Engineer: A tryptophan on one of the target's helices sits among several binder side chains. The target is a YkgJ family cysteine cluster protein from Myxococcia.

Target sequence: MRLDRCTAERWTEARLGALSLALGLGDDPWPPIERVRSLYRSIDADVSAQASNLELPCRPGCDACCHEAVFLSAPEFLVVAADLFANKASTALRQILFEMQQVADRFSDELELLDAIESGHERDDVAARVKFRCPLLGPDGRCSVYASRELNARTFGLTWDEHRDHPFGCSLTHERLRVLSDCAPKGNFSGSQLVGARASRRALVASFPATSAKVQVYPWWFRQYAEHFDGA

Starting binder: VEYTIKEKAEGFFIVRGKEKLDDEVLEELAERLAPYIVDEETTIHILFVDSDGRPSVAELFKKDGELHAKLFVNQPVR

How do they meet?

Analyst: Every structure and outcome here is a computed prediction, not a measurement. That tryptophan, target W11, meets binder P55, V57, F72 and N74. The binder's fifth strand pairs with the target's backbone at R2, D4 and C6, while its second and third strands cover target L21, E227 and H228.

Engineer: Taking that binder as the parent sequence, is binding diminished in the V49Y/L71T mutant?

Analyst: Yes, predicted binding is greatly diminished, with no reliable bound arrangement. In the parent, V49 on the third strand rests against target E227, and L71 on the fifth makes backbone hydrogen bonds to target D4 and C6. Tyrosine may be too bulky, but this mutant cannot separate the swaps.

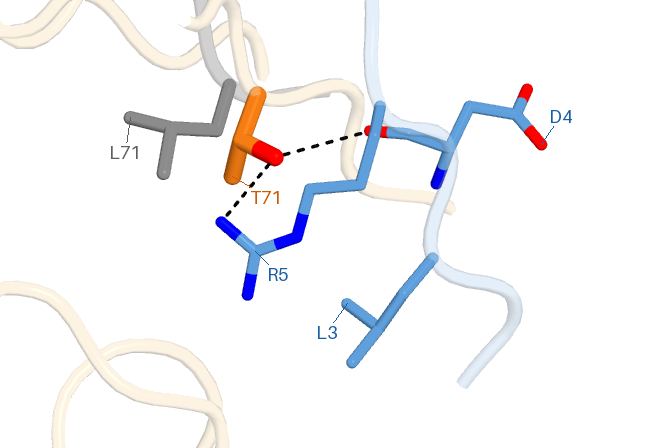
L71T near target L3, D4 and R5, with the old side chain gray, the new one orange and target residues blue. Only one of the repeated predictions is pictured each time, with dashes for its possible hydrogen bonds; the text follows the consensus of the predictions, so the two can differ.

Engineer: Is L47K a stronger or weaker binder than the parent sequence?

Analyst: Far weaker, by prediction, and it has no dependable placement on the target. L47, on the third strand, lies against target E227 and H228. Lysine might seem a match for glutamate, but this spot probably needs nonpolar packing, and partly burying a charge is costly.

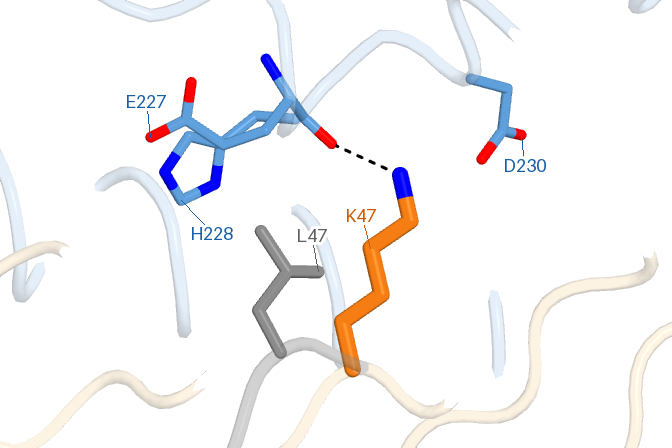
L47K beside target E227, H228 and D230.

Engineer: Choose one label for D23P/F72L: beneficial, detrimental or neutral.

Analyst: Strongly detrimental in the prediction, with no trustworthy complex. D23, in the binder's helix, forms a salt bridge with target R5, and fifth-strand F72 nestles among target C6, R10, W11 and A14. Proline removes the charge and can strain a helix, while leucine fills less space than the ring. Either could be responsible.

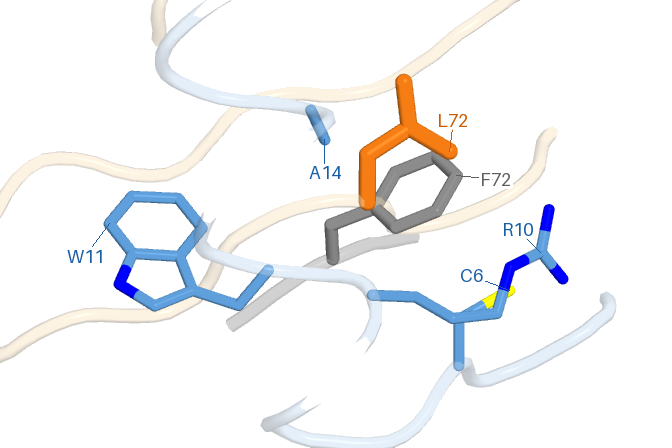
F72L, laid onto the earlier design's pose, with target C6, R10, W11 and A14.

Engineer: Would E27R be considered an affinity-maturing swap?

Analyst: No, predicted affinity stays about flat. Glutamate and arginine at this helix position both lean on target M1. The contact survives a charge reversal, so it presumably relies on the side chain's carbon stem.

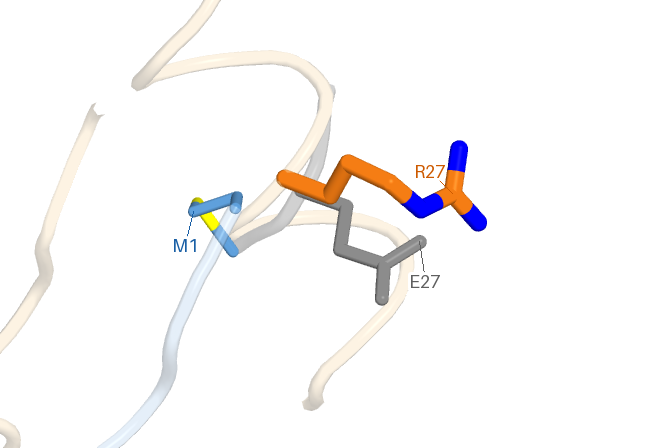
E27R next to target M1.

Engineer: Does F12W/K70F diminish binding?

Analyst: Yes, severely, according to the prediction, which finds no convincing way to dock it. Second-strand F12 fits among target A18, L21, A22 and H228, where tryptophan may be too large. Fifth-strand K70 touches target C6 and sits near the like charge of R10. Any relief from removing that charge fails to rescue the pair, and neither swap can be singled out.

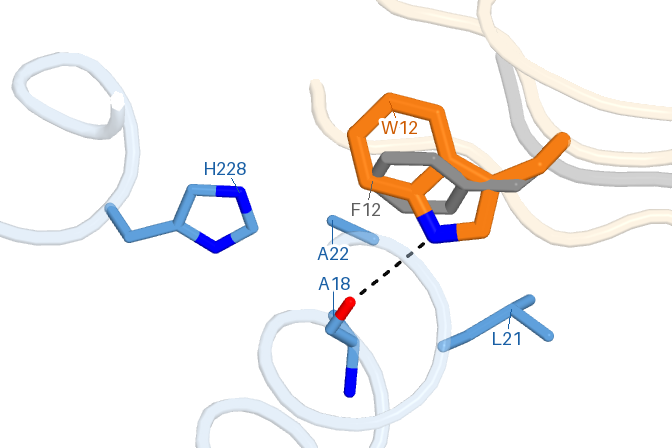
F12W among target A18, L21, A22 and H228.

Engineer: Is V73P stronger or weaker than the parent?

Analyst: Neither, it is modelled as about on par. In the loop after the fifth strand, valine grazes target A8 and W11, while proline grazes C6 and W11. Binder L71 gains contact with target R5, and F72 loses W11. The position seems too peripheral to matter much.

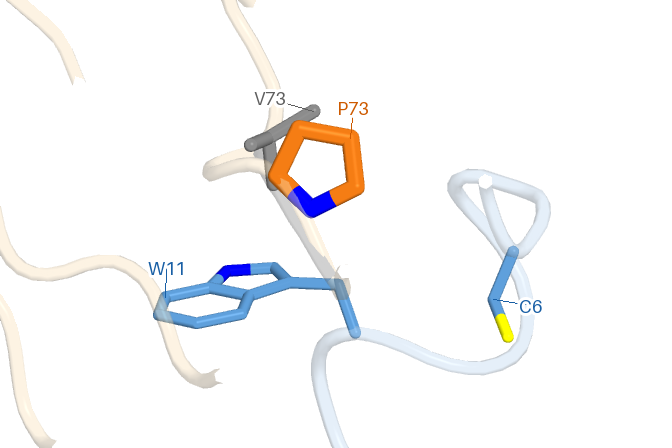
V73P near target C6 and W11.

Engineer: Which label fits Q75P?

Analyst: Beneficial, as predicted, and it becomes the parent sequence. Glutamine in that same loop touches target A8, whereas proline reaches both A8 and W11. Binder N74 gains a hydrogen bond to target D230, although F72 loses contact with W11. Proline plausibly stiffens the loop while offering the tryptophan a nonpolar surface.

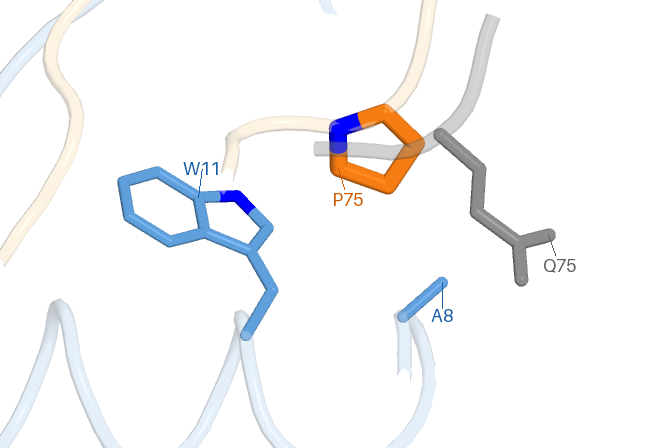
Q75P beside target A8 and W11.

Engineer: Does P55I mature affinity?

Analyst: No, it sharply erodes predicted affinity. P55, on the fourth strand, contacts target W11 and D230, and isoleucine keeps only W11. Also gone are binder V49's contact with target E227, binder G53's backbone hydrogen bond to target G231, and binder E66's salt bridge with target R2. Proline may shape the backbone so its neighbors can meet the target's tail.

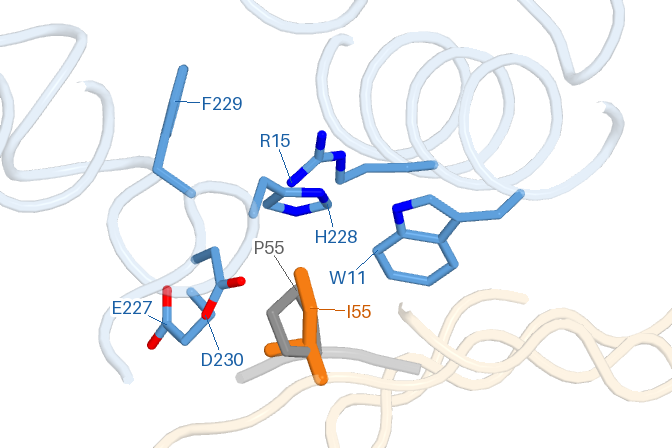
P55I with target W11, R15 and E227 through D230.

Engineer: Is binding diminished in the R54H mutant?

Analyst: Yes, computed binding falls a long way. Fourth-strand R54 only brushes target S90, R94, D230 and G231, and histidine brushes just D230. Binder K8 also loses its contact with target Y225 and its salt bridge with E227. Arginine's reach and charge may suit the acidic tail, but such light contacts don't fully explain the drop.

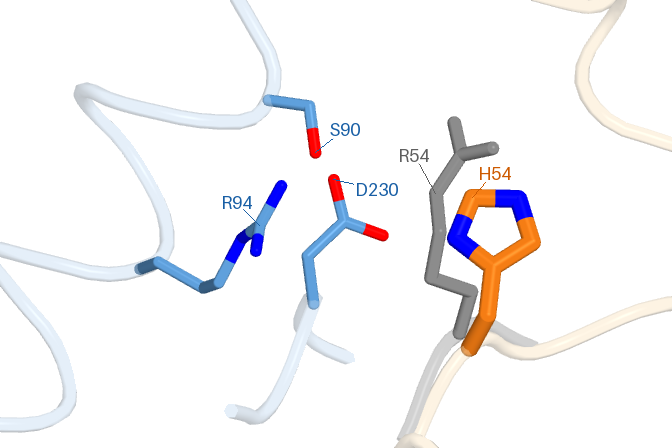
R54H near target S90, R94 and D230.

Engineer: Does K70N come out stronger or weaker?

Analyst: Neither, its predicted binding roughly matches the parent's. Asparagine removes the like charge near target R10, but gives up lysine's packing against C6 and only skims D4 and C6. Binder P75 also loses target A8. The gain and losses may cancel.

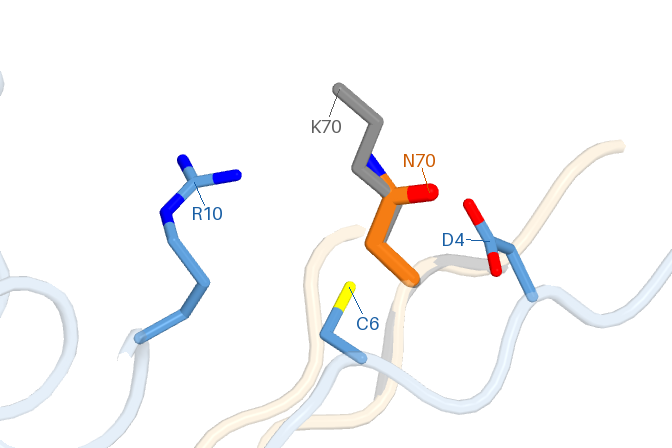
K70N with target D4, C6 and R10.

Engineer: How would you label L71W/V73P?

Analyst: Detrimental, the prediction says. W71 keeps the backbone bonds to target D4 and C6 and adds contact with R5, while P73 stays marginal. However, binder E66 loses its packing and salt bridge with target R2, and binder K70 loses target C6. V73P alone is neutral on the earlier parent, which points tentatively to tryptophan's bulk disturbing the strand.

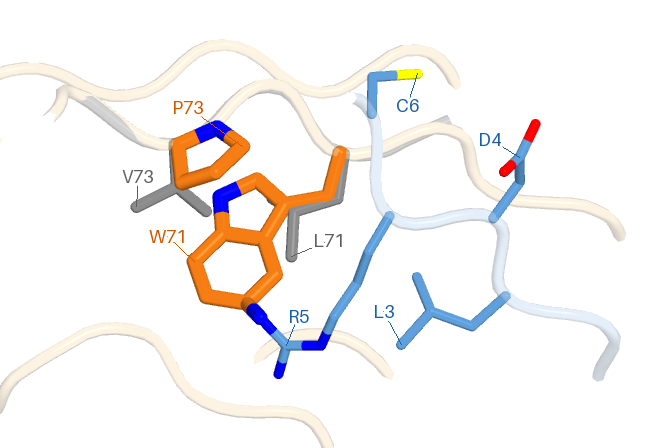
L71W/V73P with target L3, D4, R5 and C6.

Engineer: Would P55M/L71Q count as affinity-maturing?

Analyst: No, expected affinity erodes badly. Methionine keeps target W11 and D230 and adds H228 and G231, while glutamine keeps the strand pairing and hydrogen-bonds to target R5. Yet binder V49, G53 and N74 lose their links to target E227, G231 and D230, respectively. The V49 and G53 losses echo P55I, so removing proline is the likelier cause, though unproven.

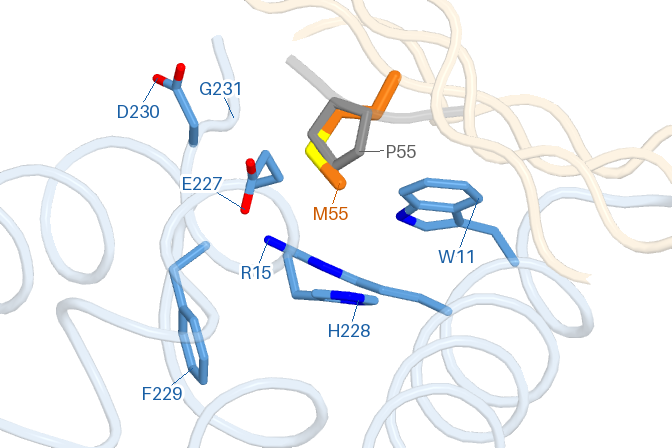
P55M with target W11, R15 and E227 through G231.

Engineer: Is binding diminished with A9V/A34E?

Analyst: No, predicted binding is enhanced, and this mutant is the new parent sequence. On the first strand, A9 grazes target L21, and valine grazes A22 too. Position 34, in the helix, has no consistent target contact before or after. Binder R54 gains a salt bridge with target D230, while binder K8 loses its bridge with E227. Valine suits strands and nonpolar surfaces, but these contacts don't clearly explain the gain or credit either swap.

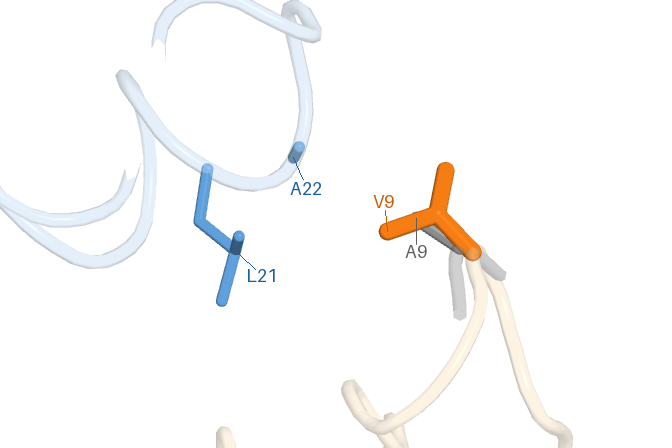
A9V near target L21 and A22.

Engineer: Is L67D a stronger or weaker binder?

Analyst: Neither, it is predicted to be about level. Like leucine, aspartate on the fifth strand touches target M1 and bonds to the backbone of R2, though neighboring binder E66 loses its hold on R2. The backbone probably does most of the work here.

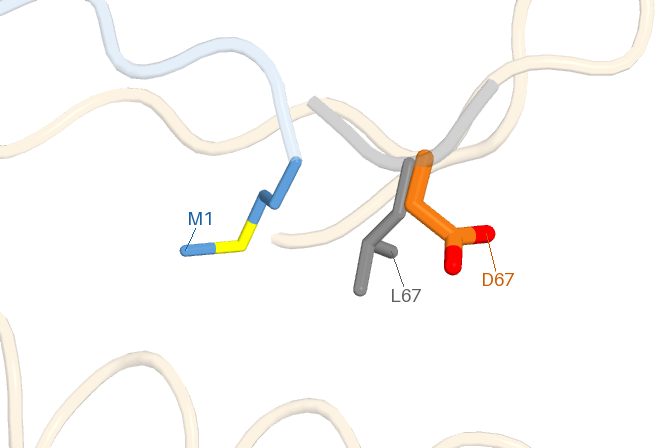
L67D beside target M1.

Engineer: What label does L71T get on its own?

Analyst: Neutral, by prediction. Threonine preserves the backbone bonds to target D4 and C6. Binder K8 regains its bridge with target E227 and binder K70 touches target D4, while binder R54 loses its bridge with target D230 and binder A69 leaves target M1. This tolerance suggests V49Y drives the first mutant's collapse, although the parents differ.

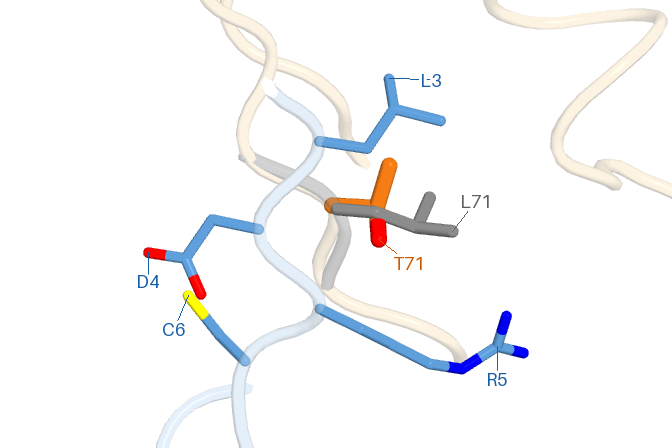
L71T with target L3, D4, R5 and C6.

Engineer: Which design is best overall?

Analyst: The one carrying A9V/A34E/Q75P, predicted to bind far better than the start, with a confidently modelled interface.

Final binder: VEYTIKEKVEGFFIVRGKEKLDDEVLEELAERLEPYIVDEETTIHILFVDSDGRPSVAELFKKDGELHAKLFVNPPVR

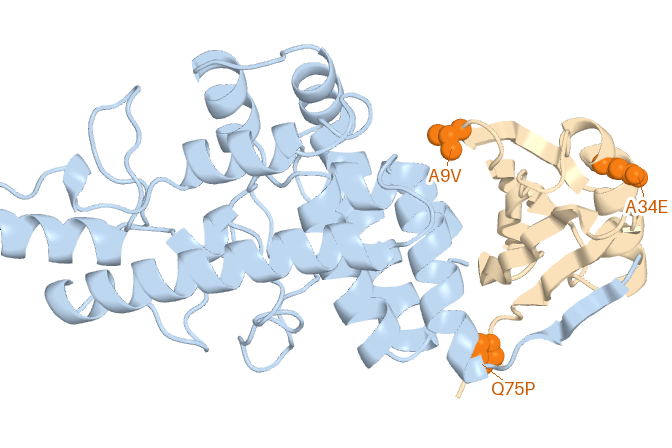
The final complex, with the target pale blue, the binder pale orange and side chains that differ from the start as orange spheres.

Engineer: What does this target want from a binder?

Analyst: The predictions favor a strand whose backbone, at binder 67, 69 and 71, pairs with target R2, D4 and C6. Aspartate at 67 or threonine at 71 is tolerated, while tryptophan at 71 is suspect. Around target W11 and A14, they favor nonpolar packing from binder P55, V57, F72 and P75, with the prolines probably also setting backbone shape.

Binder F12 covers the patch around target L21, and L47 and V49 supply compact nonpolar contact at target E227. The salt bridges pair binder R16, D23, R54 and E66 with target E227, R5, D230 and R2, respectively. Binder 27, 70 and 73 each tolerate a swap without gaining from it.

The predictions argue against lysine at 47, histidine at 54 and replacing P55. Evidence from paired swaps also warns, less firmly, against larger side chains at 12 and 49, a smaller one at 72, and proline at 23.